The target is a cyanobacterial sequence annotated as isopropylmalate/homocitrate/citramalate synthase, possibly a single domain of it: MVDTSDFLYPHSPYHGQFKPENLVFNANLQEFAQKVNYICNLETAGKLPPEEAYQQIKQLWKDLKQSKKSLGI

The starting binder is a nanobody, numbered sequentially along its chain: EVQLVESGGGLVQPGGSLTLSCAASGSILADGIAAWYRQAPGKKRELVAGIFGDGSRQYMDSVKGRFTISRDNAKNSVYLQMNSLRAEDTAVYYCAAYVPERNFFNEYWGQGTLVTVSS

Predicted complex (target, then binder):
């Protein structure tokens, strides 16, 4: 049974649980982790030199930093 | 380049209605993530409504039942229908879009459109 008190909130600062910037940043973090793992696997397999692996991770970090800035978090 | 343009703001009496529009360049709003925010004078910007790629929608509590967010994929546009307007709804309303760019989602904003609710 739905509690009717959930529909009678007073006028107050926004407290909703919908925060698109937080949900989107979580997706970005998961993508970052997956791409770092992929770079690591390539380096382990000898398919990516260590300096190139480092530079790719550095670029991923720069892209994530820019995304975080755009999201305001 | 990502560009968002809001329109539809204006002066309206309490109890009245307005429809805000947000048009985007390209197709970035089609099946994407978009939201409406507002900022009243002297207050922090707050989330009003959002729409996800699957069409699910969420609203801040004070606007539920009065505001409806919707999307027209063919027009690459998002709308906010505002009914039963109150003085506390007076604010500059901003459209935001969440666009994948350089590996990650980034947030883009329009310029804002002013809504004034006054008798």

The site is mostly helical. The nanobody's framework and CDR2 meet target F18, P20 and E21, while CDR3 lies across the stretches from P20 to K35 and from L60 to L71. Substitutions are always in the binder, and the residues they touch belong to the target. All structures and binding changes are computed predictions, unconfirmed by measurement.

The first variant combines F105->I and N106->Y in CDR3. F105 touches target V24, and N106 meets S67 and hydrogen-bonds to S70. This form is predicted to grip the target far more tightly and becomes the baseline, the design on which further substitutions are made. I105 touches F7 and V24, while Y106 lies along Q66, S67 and S70 and hydrogen-bonds to the D63 backbone. Broader coverage of the helix may help, though neither substitution is isolated.

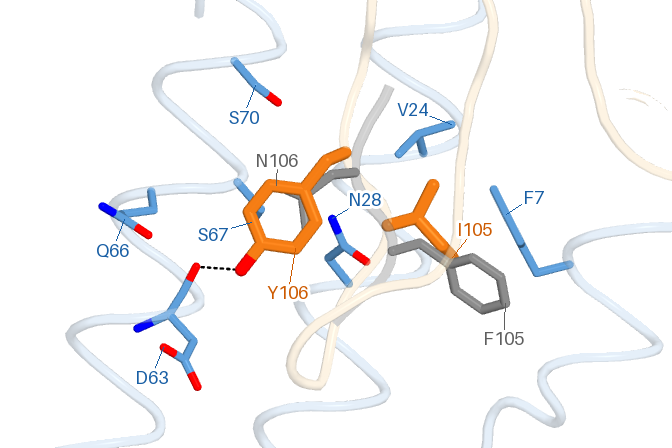
F105->I and N106->Y, with old side chains gray, new ones orange, and target residues including V24, D63 and S70 blue. Only one of the repeated predictions is pictured each time, with dashes for its possible hydrogen bonds; the description keeps to bonds found in a majority of the models.

Next come A35->L in CDR1 and D54->E in CDR2. A35 grazes target P20, and D54 touches Y9. In the model, this sequence binds more loosely. L35 rests against P20, but E54 has no stable partner, and the binder shifts, losing its Y37 hydrogen bond to target E21. Crowding at position 35 is a possible cause.

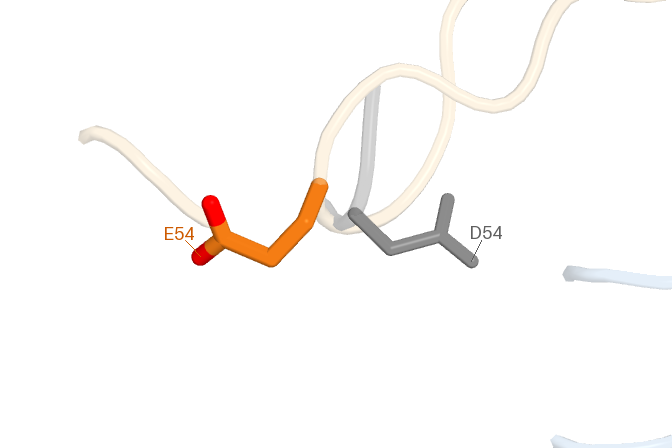
D54->E, with the old binder laid onto the new pose and no target residue near enough to draw.

G50->F, Y98->V and I105->F come together. G50 has no lasting contact, Y98 covers target P20, V24 and L71, and I105 touches F7 and V24. Once they are introduced, the predicted interaction weakens greatly. F50 reaches F18 and F105 gains neighbours, but V98 keeps only V24. Losing the tyrosine's reach may outweigh those gains.

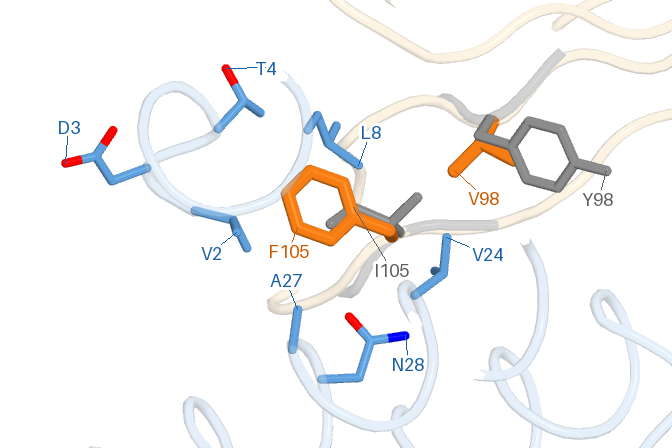
I105->F and Y98->V near target V2, T4, V24, A27 and N28.

Now consider F52->Y, N103->T and E107->R. F52 touches target L23, N103 hydrogen-bonds to K35 and D63, and E107 sits near the similarly negative E21. This form is expected to grip more tightly and becomes the baseline. Y52 adds F18 and P20, and T103 rests against K35 and L60. R107 forms a salt bridge with E21 and hydrogen-bonds to the backbone of S70 and L71. Turning repulsion into attraction probably contributes.

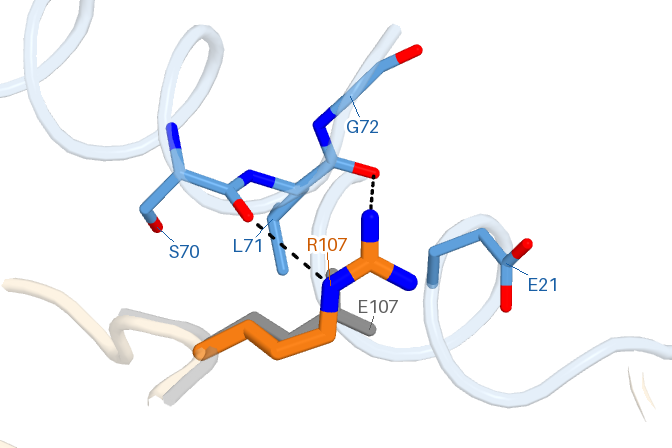
E107->R beside target E21, S70, L71 and G72.

R57->L changes a residue with no stable contact, and Y98->F removes the hydroxyl from a ring touching target P20, E21, V24 and L71. The sequence binds with about the same predicted tightness, so the baseline stays. L57 makes no lasting contact and F98 keeps the same neighbours, suggesting that the ring matters more than the hydroxyl here.

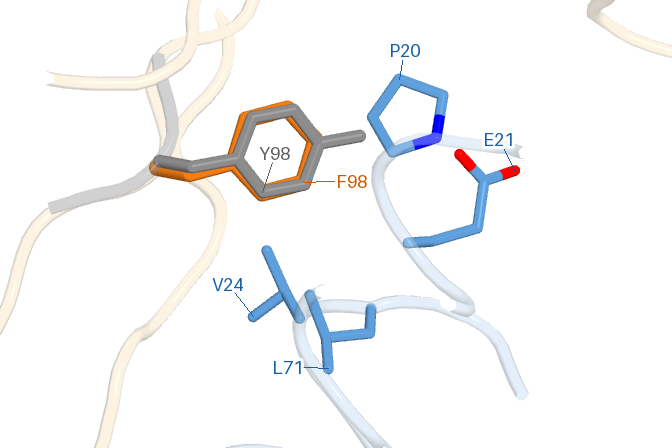
Y98->F among target P20, E21, V24 and L71.

I105->K and Y106->N replace the side chains lying on target V24 and along Q66, S67 and S70. With both introduced, the computed interaction weakens. K105 keeps the isoleucine's contacts, while N106 hydrogen-bonds to S70 but loses Q66 and the D63 backbone. Reduced helix coverage, or a charge beside nonpolar V24, could be responsible.

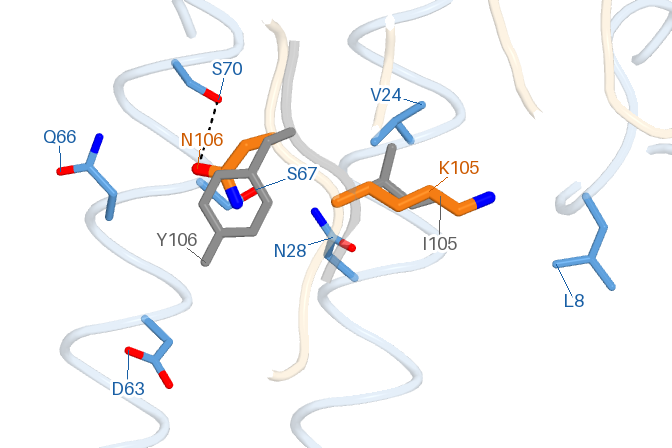
I105->K and Y106->N near target V24, D63, Q66 and S70.

The next variant carries R102->G and T103->S. R102 forms a salt bridge with target D63, and T103 touches K35 and L60. This form is predicted to grip more tightly and becomes the baseline. The binder shifts, G102 has no stable partner, and S103 keeps only K35. These contacts do not explain the gain, although glycine might let the loop settle more comfortably.

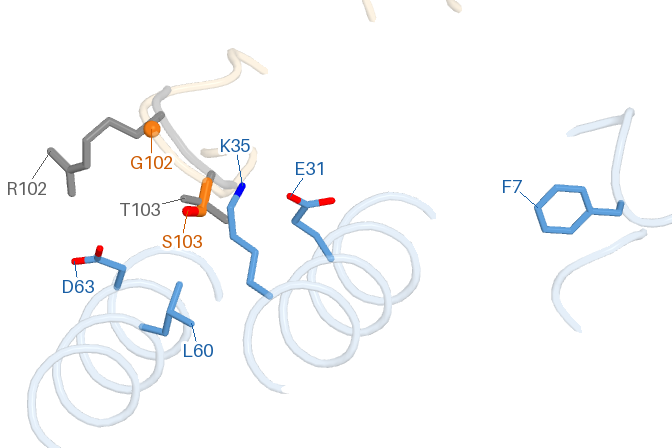
R102->G and T103->S near target K35, L60 and D63.

F104->L is paired with R107->N. F104 nestles among target N28, E31, F32, L60, D63 and L64, while R107 pairs with E21. The sequence is modelled as binding far more loosely. In a shifted pose, L104 loses F32, L60 and L64, and N107 makes no salt bridge. Either loss could be costly.

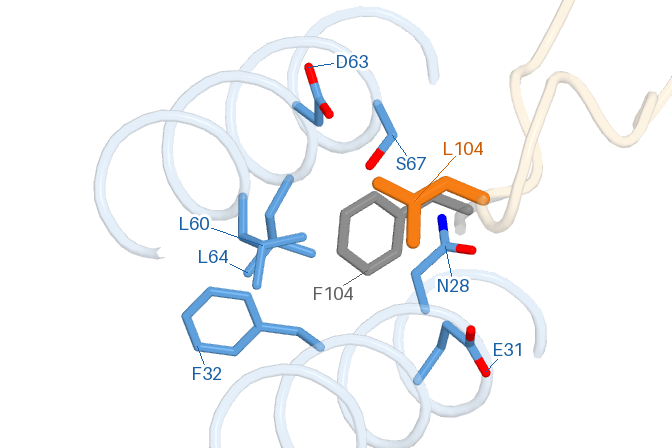
F104->L among target N28, F32, L60 and L64.

Q58->Y, Y106->H and R107->Y alter residues that meet, respectively, target F18, the helix around S67, and E21. Once they are introduced, the predicted interaction weakens sharply. The binder cannot be placed reliably, so there are no new contacts to interpret.

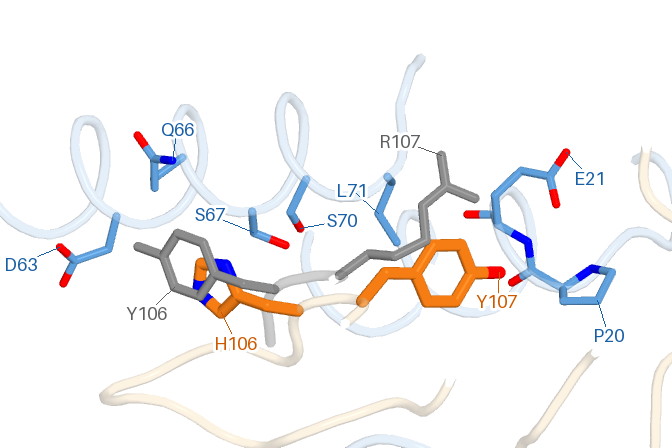
R107->Y and Y106->H near target E21, Q66, S67 and S70.

D31->E changes a CDR1 residue without a stable partner, and R107->K changes the one linking target E21 to the S70 and L71 backbone. This form is expected to grip less tightly. The pose moves, and the binder's E31 brushes target T4 and L8. K107 keeps the salt bridge but lacks arginine's hydrogen bonds to the target backbone, suggesting that charge is only part of the job.

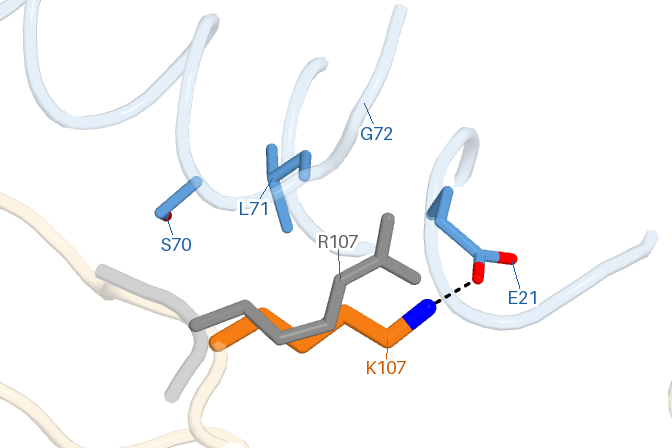
R107->K beside target E21, S70 and L71.

Y52->N, I105->L and R107->G follow. Y52 touches target P20 and L23, I105 touches V24, and R107 engages E21, S70 and L71. The sequence is predicted to bind much more loosely. With the binder displaced, N52 touches L8 instead, L105 keeps V24, and G107 retains only its backbone bond to S70. The losses at 52 and 107 are the likelier causes.

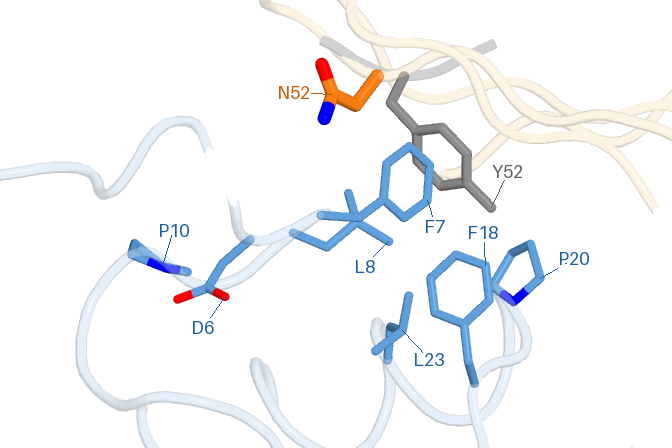
Y52->N near target L8, F18, P20 and L23.

Another variant joins A35->Y, Y98->R and Y106->L. A35 grazes target P20, Y98 covers the patch around V24 and now hydrogen-bonds to E21, and Y106 lies along Q66, S67 and S70. With these substitutions, the computed interaction weakens greatly. No dependable pose emerges, leaving the structural cause open.

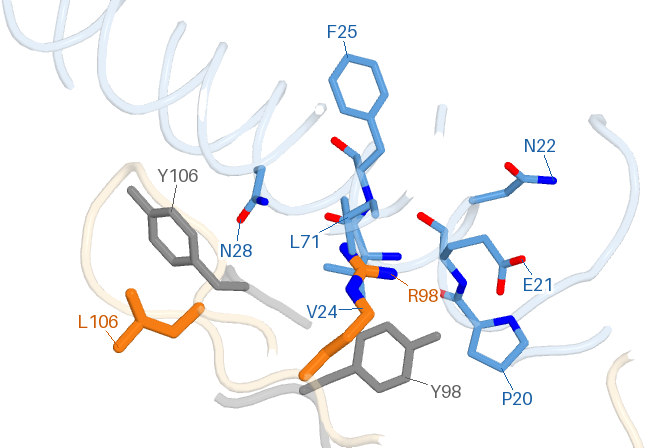
Y98->R and Y106->L laid onto the baseline pose, near target P20, E21, V24 and L71.

F104->T and R107->E replace the ring beside target F32, L60 and L64 and the partner of E21. This form is predicted to grip far less tightly. Its placement is uncertain, but chemistry suggests an underfilled hydrophobic patch and renewed repulsion from E21.

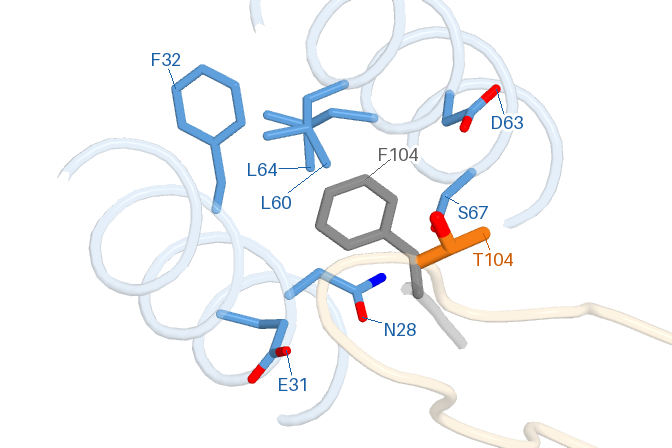
F104->T laid onto the baseline pose, near target F32, L60 and L64.

Next are A34->V, I105->F and R107->K. A34 has no lasting contact, I105 touches target V24, and R107 engages E21, S70 and L71. In the model, the sequence binds far more loosely. V34 stays unengaged, F105 keeps V24, and K107 again keeps the salt bridge without the side-chain bonds to the target backbone. The binder shifts and its Y52 leaves target P20, so several disturbances may add up.

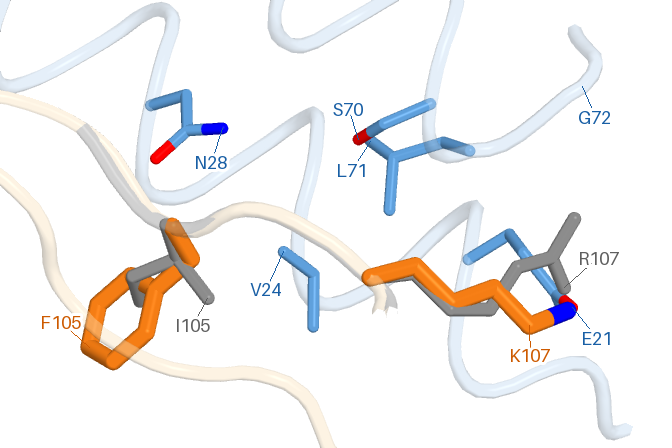
R107->K and I105->F near target E21, V24, N28 and S70.

F104->W and R107->Q act on the ring spanning target F32, L60 and L64 and on the salt bridge to E21. Once they are introduced, the predicted interaction weakens greatly. W104 keeps most neighbours and hydrogen-bonds to D63 but loses L64, Q107 has no salt bridge, and the pose moves. The larger ring may fit poorly, though the lost charge could also account for the result.

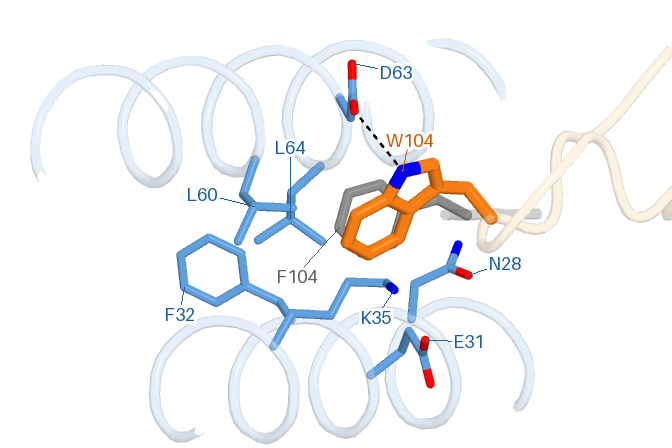
F104->W among target F32, L60, D63 and L64.

Y98->F returns, now with I105->P. Y98 hydrogen-bonds to target E21, and the backbone of I105 to N28. This form is expected to grip far less tightly. Both bonds disappear although the packing at these positions remains, and binder Y106 loses its bond to target D63. Proline, which has no backbone NH, is the likelier cause, since Y98->F is tolerated on an earlier baseline.

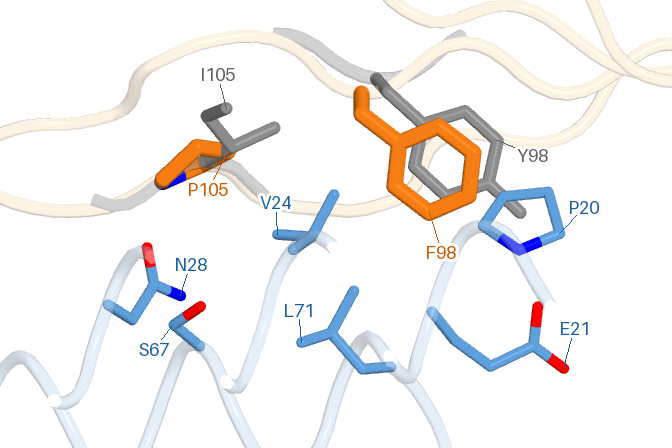
Y98->F and I105->P near target E21, V24, N28 and S67.

A35->R and S56->E change a residue that grazes target P20 and one with no stable contact. The sequence is predicted to bind far more loosely. R35 presses on P20 and E56 finds no partner. The binder shifts, its L47 and Y52 leave P20, and its Y37 loses the bond to E21. As with leucine, bulk at 35 appears to displace neighbouring contacts.

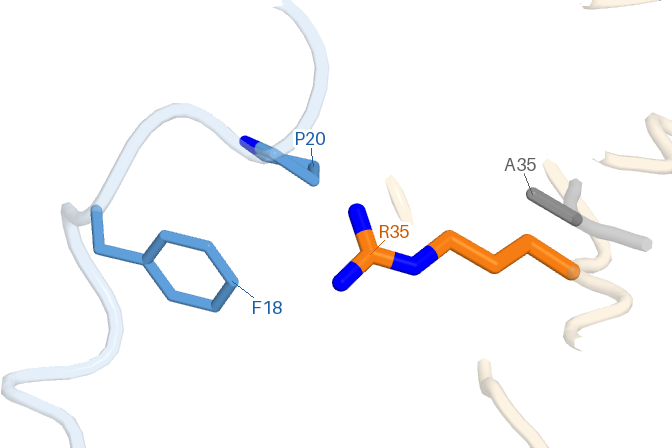
A35->R beside target F18 and P20.

D54->S accompanies F104->I. D54 has no lasting contact in this baseline, while F104 bridges the target's helices around F32 and L64. With both introduced, the computed interaction weakens greatly. The pose moves, S54 only brushes F7, and I104 keeps just N28. Because binder R107 is unchanged, this is the clearest sign that the phenylalanine itself matters.

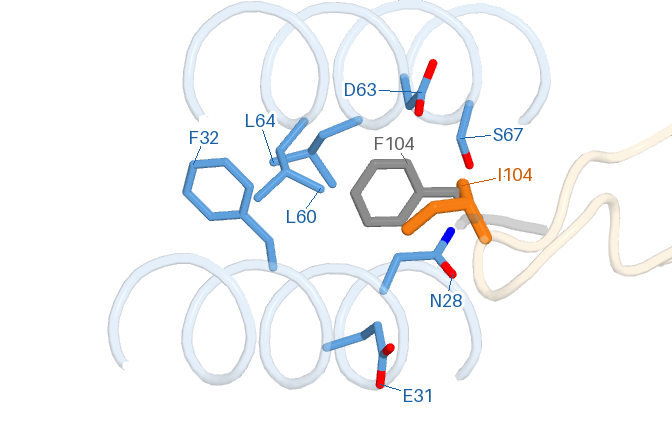
F104->I among target N28, F32, L60 and L64.

The best design carries F52->Y, R102->G, N103->S, F105->I, N106->Y and E107->R, and is predicted to bind far more tightly than the start, with a confidently modelled interface: EVQLVESGGGLVQPGGSLTLSCAASGSILADGIAAWYRQAPGKKRELVAGIYGDGSRQYMDSVKGRFTISRDNAKNSVYLQMNSLRAEDTAVYYCAAYVPEGSFIYRYWGQGTLVTVSS

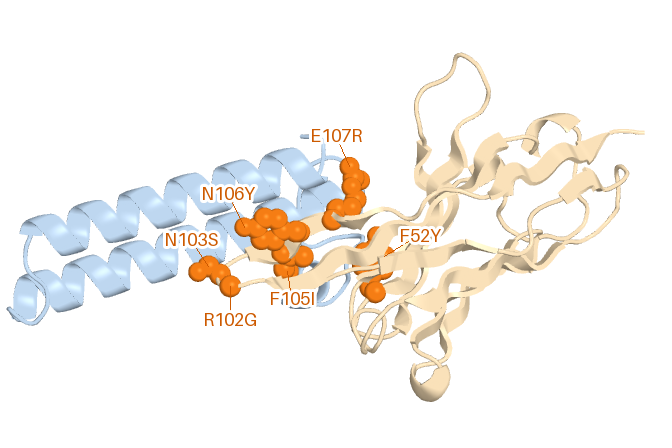
The whole final complex, with the target pale blue, the binder pale orange and the changed side chains as orange spheres.

The predictions favor an interface carried by binder positions 98 and 104 to 107. They favor an aromatic ring at 98 over target P20, V24 and L71, and phenylalanine at 104 against F32, L60 and L64. Isoleucine suits 105, with its backbone bonded to target N28, and tyrosine suits 106, along Q66, S67 and S70. At 107 they favor arginine, which both pairs with target E21 and reaches the backbone of S70 and L71. Binder Y52 and small residues at 102 and 103 accompany the predicted gains.

The predictions argue against bulk at binder position 35, replacing F104, proline at 105, and acidic or neutral residues at 107, where even lysine appears to fall short. Because every variant combines substitutions, each of these preferences remains an inference.